Biochemist: The target is a bacterial DUF433 domain-containing protein.

Target sequence: MPARLLYNGSNEDPMPHWQPAAYKEYQWIVADPQLLGGKLAIRGTRLAVSLILECLAGGMTLDDIDQSFDCDFPRQALPEVLKVASEFTDSFHVAA

Starting nanobody: EVQLVESGGGVVQPGGSLRLSCAASGFTVESSALSWVRQAPGKGPEWVSYIIGKKGIIRYADSVKGRFTISRDNSKNTLYLQMNSLRPEDTALYYCAKPGALFYSDDPDLSSQGTLVTVSS

A model of the two together, with the target as the first chain:
């Protein structure tokens, strides 16, 4: 079964020390073509930054996120999630 | 004990509709992150839609927006996918999943077996 759509798990960790590439200088944000197709993700998880932002925008707390994904979401990642979103939105502008 | 069982697949003409169901046991759909995933012949899996937690946060892949609707009935502990305006490119094996969140975790995805949807004239 293709039960591992959202994971790089079809190769049962063939390189246990493999780590996704860090995005810029972020400690908690990764971007690697082999993880979620290269979407920005939270280090140590398969959770996209955009997914976390959607959850927060929908009124979920971090405890709600833990419950919904059966995880211990790394709280230290949250400031970087917000900062990377700020960077992307700051570079957007509409043409006149 | 913990499982997902889907149903509702079949053959339909372009423009038609189907409703897929995914009954869950051993956990509560209302407090979980659940998704529909599809895999077309000869292609890799493609995420279709998710619904997350008590707040019911919903998102769709661009390829299905406006045509597919994810929903759930918490009293029946069941997830649904209503597929309208079906196209030949929607032909795929469809399954529901409760993905694990941790990278390199021993916490694997829980998924259903899959139901084939064929859209052909």
């Amino acid at each position: 079964m293709p039960a591992r759509l959202l994971y790089n798990g079809s190769n049962e960790d063939p390189m246990p020390h493999w780590q996704p590439a860090a995005y810029k200088e972020y400690q908690w944000i990764v971007a690697d073509p082999q993880l979620l197709g290269g979407k920005l993700a939270i280090r140590g998880t398969r959770l996209a930054v955009s997914l976390i932002l959607e959850c927060l925008a929908g009124g979920m707390t971090l405890d709600d996120i833990d419950q919904s994904f059966d995880c211990d979401f790394p709280r230290q990642a949250l400031p970087e999630v917000l900062k990377v979103a700020s960077e992307f939105t700051d570079s957007f502008h509409v043409a006149a | 004990e913990v499982q997902l069982v889907e149903s509702g697949g079949g053959v339909v003409q372009p423009g038609g509709s189907l409703r897929l169901s995914c009954a869950a046991s051993g956990f509560t759909v209302e407090s979980s992150a659940l998704s529909w995933v599809r895999q077309a012949p000869g292609k890799g899996p493609e995420w279709v839609s998710y619904i997350i937690g008590k707040k019911g946060i919903i998102r769709y892949a661009d390829s299905v927006k406006g045509r597919f609707t994810i929903s759930r009935d918490n009293s029946k502990n069941t997830l649904y996918l209503q597929m309208n305006s079906l196209r030949p490119e929607d032909t795929a094996l469809y399954y529901c999943a409760k993905p694990g969140a941790l990278f390199y975790s021993d916490d694997p995805d829980l998924s259903s077996q899959g139901t084939l949807v064929t859209v052909s004239s």

Structural biologist: Every structure and binding outcome here is predicted, not measured.

Biochemist: How does the nanobody fare with K55R+A101L?

Structural biologist: It scores below the starting design, which remains our template. In CDR2, R55 keeps contact with target G59 and M60 and adds a hydrogen bond. In CDR3, L101 trades target L47 for F69 and D70, while neighboring L102 loses its backbone bond to target R46. Leucine may crowd the loop, though either mutation could be responsible.

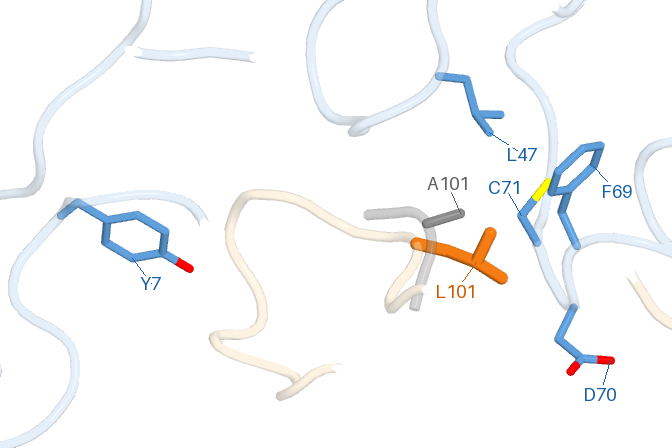
A101L beside target Y7, L47, F69, D70 and C71, with the old side chain gray, the new one orange and target residues blue. These views use one predicted model apiece and draw its polar contacts as dashes; the description keeps to bonds found in a majority of the models.

Biochemist: What about L102D+P108F, both in CDR3?

Structural biologist: The pair is predicted to be deleterious. Position 102 gives up its bond to target R46 and meets L36 instead, while F108 only grazes target P2. The pose shifts, and framework V37 and P45 lose target L5, so the losses seem to outweigh the gains.

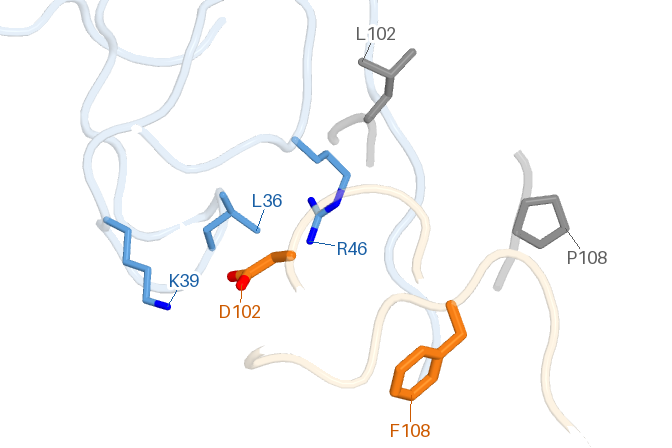
L102D+P108F with target L36, K39 and R46, the old binder overlaid on the new pose.

Biochemist: And K55L+R59Y?

Structural biologist: That comes out behind in the prediction. L55 keeps the lysine's partners. Y59, at the end of CDR2, turns marginal contact into hydrogen bonds with target K39 and S50 and packing against L51 and E54. However, binder S31 loses target Q67 and binder P99 loses target L6, which may offset those additions.

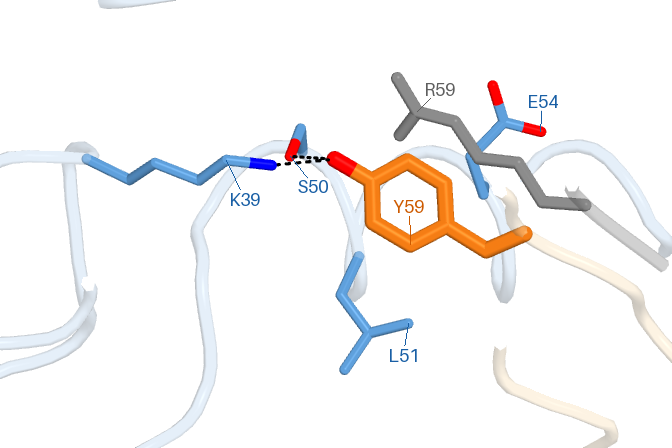
R59Y with target K39, S50, L51 and E54.

Biochemist: What does S31N+P108F do?

Structural biologist: It is predicted to be neutral, so the template stays. In CDR1, N31 rests against target Q67 as serine did, and position 108 has no steady partner either way. Binder Y104 gains a hydrogen bond to target Q19, while some packing elsewhere disappears.

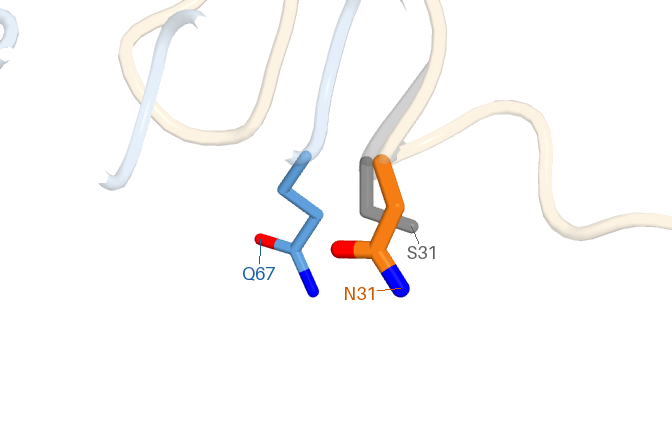
S31N beside target Q67.

Biochemist: How about A33L+K55L?

Structural biologist: It scores far below the template. A33, in CDR1, makes a backbone hydrogen bond with target S68 and touches F69. Leucine keeps both and reaches target L5, and L55 keeps its neighbors. Binder I52 and I57 lose target L51 and E54, respectively, but the contacts don't readily explain so large a drop.

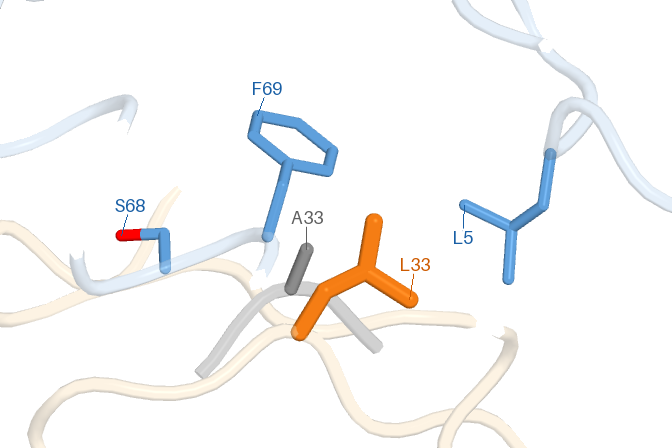
A33L with target L5, S68 and F69.

Biochemist: And A33Q+R59Y?

Structural biologist: That is predicted to be strongly deleterious. No reliable binding arrangement emerges, so there are no new contacts to interpret. Glutamine may not fit where alanine sat against target S68 and F69, but its effect isn't separated from that of R59Y.

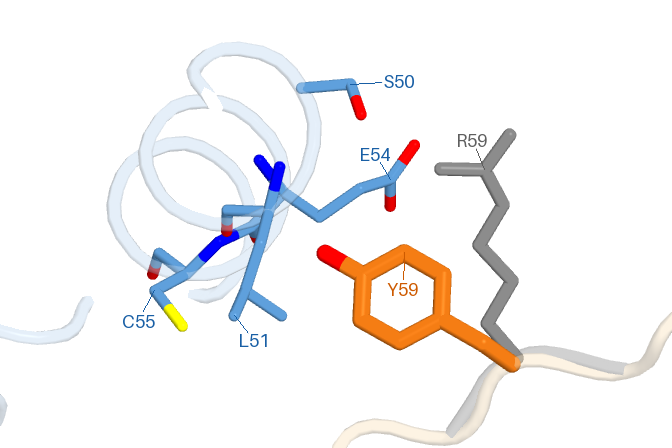
R59Y with target S50, L51, E54 and C55, the variant overlaid on the earlier pose.

Biochemist: What happens with G53Y alone?

Structural biologist: It comes out far behind in the prediction. This CDR2 glycine only brushes target S68. Tyrosine lies against target M60, D64 and S68 and hydrogen-bonds to D64 and Q67, but the pose shifts. Making room for the ring probably costs more than those contacts return.

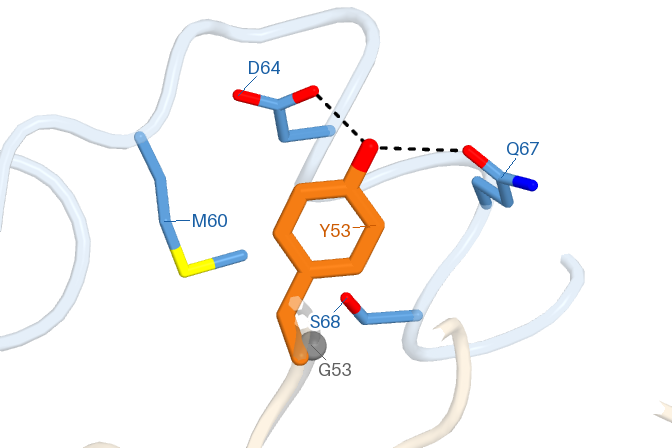
G53Y with target M60, D64, Q67 and S68.

Biochemist: What about K55Q+I57V in that loop?

Structural biologist: The pair is predicted to be beneficial and becomes the template. Q55 leaves target G59, keeps M60 and gains a hydrogen bond to D64. V57 stays against target G58 and M60 while exchanging E54 for C55. An amide suits a carboxylate, and valine suits a small nonpolar patch, so either could help, despite losses that include binder L102's bond to target R46.

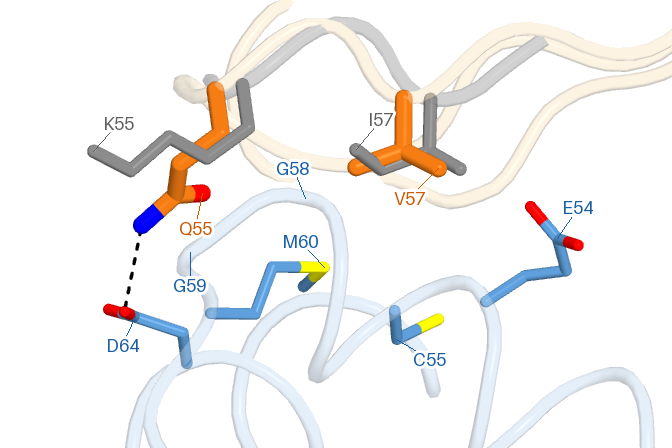
K55Q+I57V with target E54, C55, G58, G59, M60 and D64.

Biochemist: How does L102P compare with that template?

Structural biologist: It scores about level and isn't kept. Leucine touches target C71; proline adds L47, F69 and a backbone pairing with R46. As the pose shifts, though, binder A101 gives up that same pairing and L47, and binder F103 loses target W18. Contacts seem mostly redistributed.

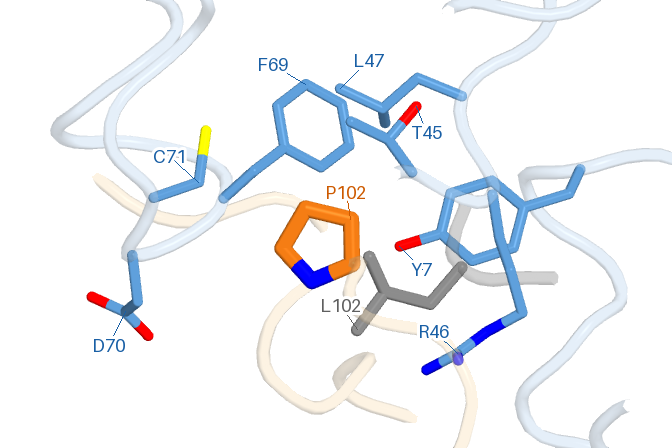
L102P with target Y7, T45, R46, L47, F69, D70 and C71.

Biochemist: And A33N+R59N?

Structural biologist: That is expected to reduce affinity sharply. The nanobody adopts a different pose. N33 bonds to the backbone of target S68 but loses F69, and N59 cannot keep the salt bridge that R59 makes with target E54 in this template. Either loss could matter.

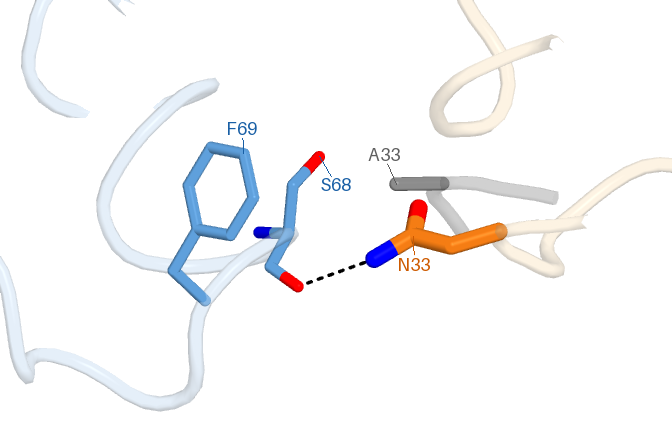
A33N beside target S68 and F69.

Biochemist: What does S31T+V57I give?

Structural biologist: A predicted tie, leaving the template unchanged. T31 touches target Q67 like serine, and restoring I57 swaps target C55 back for E54. Position 57 seems to accept either branched side chain, unless the two mutations cancel.

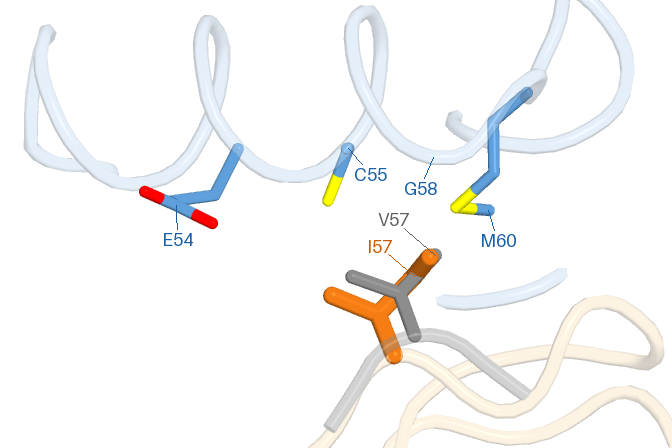
V57I with target E54, C55, G58 and M60.

Biochemist: How about Q55N?

Structural biologist: It scores below the template. Asparagine still touches target M60, but hydrogen-bonds to the backbone of G58 and G59 instead of to D64. It is one carbon shorter, which suggests that glutamine's reach to the carboxylate matters.

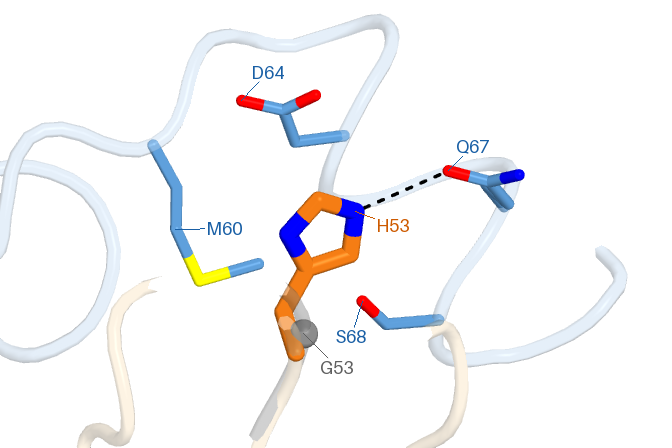
G53H with target M60, D64, Q67 and S68.

Biochemist: To take these in order, G53H comes before Q55N. How does it fare against the same template?

Structural biologist: G53H is predicted to be deleterious. Where glycine skims target M60 and S68, histidine presses against M60 and D64 and hydrogen-bonds to Q67. As with tyrosine, the pose shifts, suggesting that this spot lacks room for a ring or needs glycine's flexibility. With Q55N also behind, the template keeps both G53 and Q55.

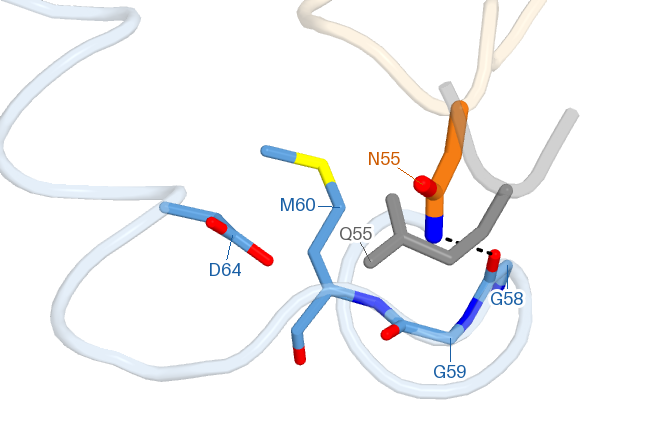
Q55N with target G58, G59, M60 and D64.

Biochemist: What does L102Y do?

Structural biologist: It is expected to enhance affinity and joins the template. Tyrosine keeps leucine's contact with target C71, adds T45 and hydrogen-bonds to the backbone of D72. A ring with a polar tip plausibly suits these loops, which offer both a packing surface and exposed backbone. Binder Y104 also gains a bond to the backbone of target P14.

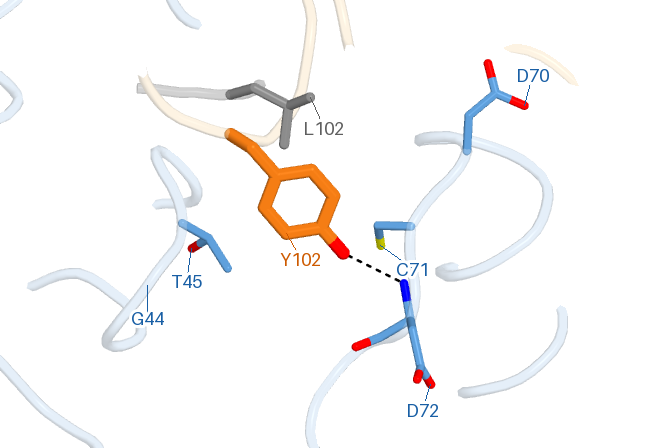
L102Y with target G44, T45, D70, C71 and D72.

Biochemist: And A33V on its own?

Structural biologist: It comes out behind in the prediction. Valine keeps target S68 and F69 but loses the packing and backbone hydrogen bond that alanine makes with target Y7 in this template. Every design that enlarges position 33 falls behind, so space there is probably tight.

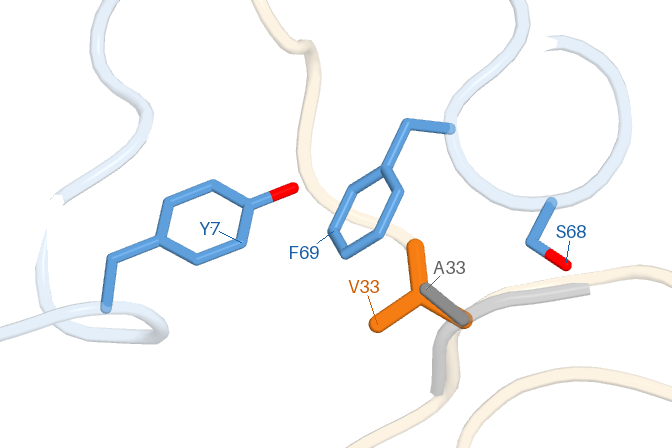
A33V with target Y7, S68 and F69.

Biochemist: What about S31T+K54R?

Structural biologist: It is predicted to be neutral and isn't carried forward. T31 keeps target Q67. In CDR2, K54 forms a salt bridge with target D64, whereas arginine hardly contacts it. Binder D109 also loses its salt bridge to target R4. The contacts don't explain why these losses cost so little.

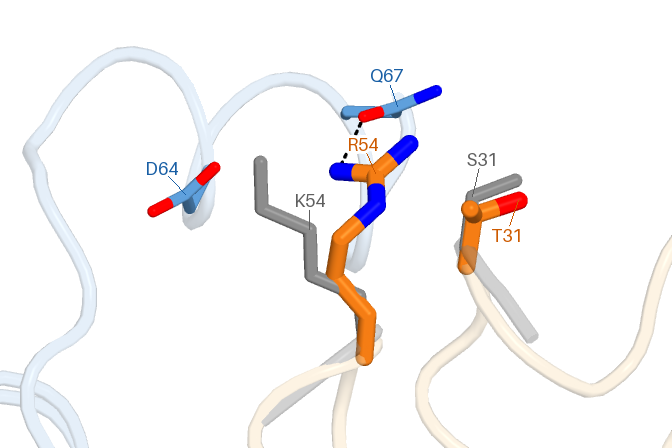
S31T+K54R beside target D64 and Q67.

Biochemist: And S31T+Y50H?

Structural biologist: That scores above the template and replaces it. T31 again touches target Q67. At the start of CDR2, H50 exchanges tyrosine's packing against target L51 for a hydrogen bond to E54. That glutamate also gains a salt bridge from binder R59 and contact with binder V57. This polar cluster may explain the gain, although neither mutation is tested alone.

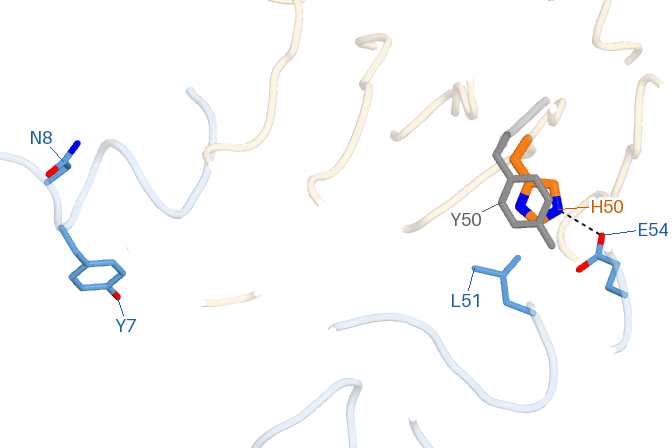
Y50H with target Y7, N8, L51 and E54.

Biochemist: Which design is best overall?

Structural biologist: That one, carrying S31T+Y50H+K55Q+I57V+L102Y. It comes out far ahead of the start, with a confidently predicted interface.

Its sequence is: EVQLVESGGGVVQPGGSLRLSCAASGFTVETSALSWVRQAPGKGPEWVSHIIGKQGVIRYADSVKGRFTISRDNSKNTLYLQMNSLRPEDTALYYCAKPGAYFYSDDPDLSSQGTLVTVSS

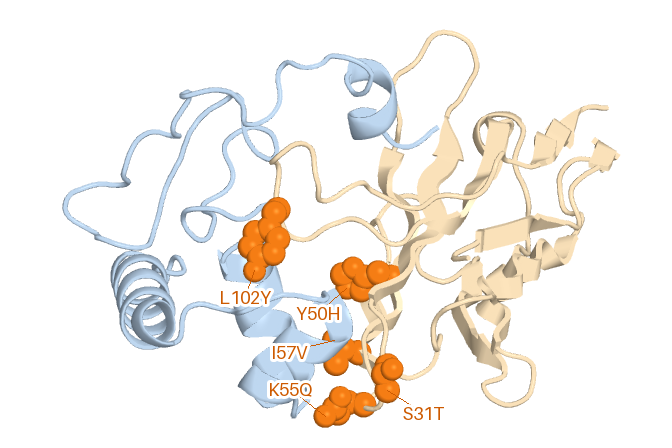
The final complex, with the target pale blue, the binder pale orange and side chains that differ from the start as orange spheres.

Biochemist: So what does this target want from a binder?

Structural biologist: The predictions favor a CDR2 that covers the patch around target M60 with branched nonpolar residues, I52 and V57, and offers polar partners to the acids beside it. Binder H50 and R59 meet target E54, while binder K54 and Q55 meet target D64, with glutamine preferred to the shorter asparagine.

In CDR3, they favor a small A101 pairing its backbone with target R46, and a hydrogen-bonding aromatic, Y102, against target T45, C71 and D72. Binder F103 lies against target W18 and L35, and binder K98 and D109 form salt bridges with target D70 and R46, though those three positions are never varied. In CDR1, A33 holds target S68 and F69, while position 31 appears to tolerate several small polar side chains.

The predictions disfavor enlarging binder A33 or putting a ring at G53, and possibly leucine at 101 or aspartate at 102, each seen only in a pair. Extra contacts that come with a displaced pose bring no predicted gain here.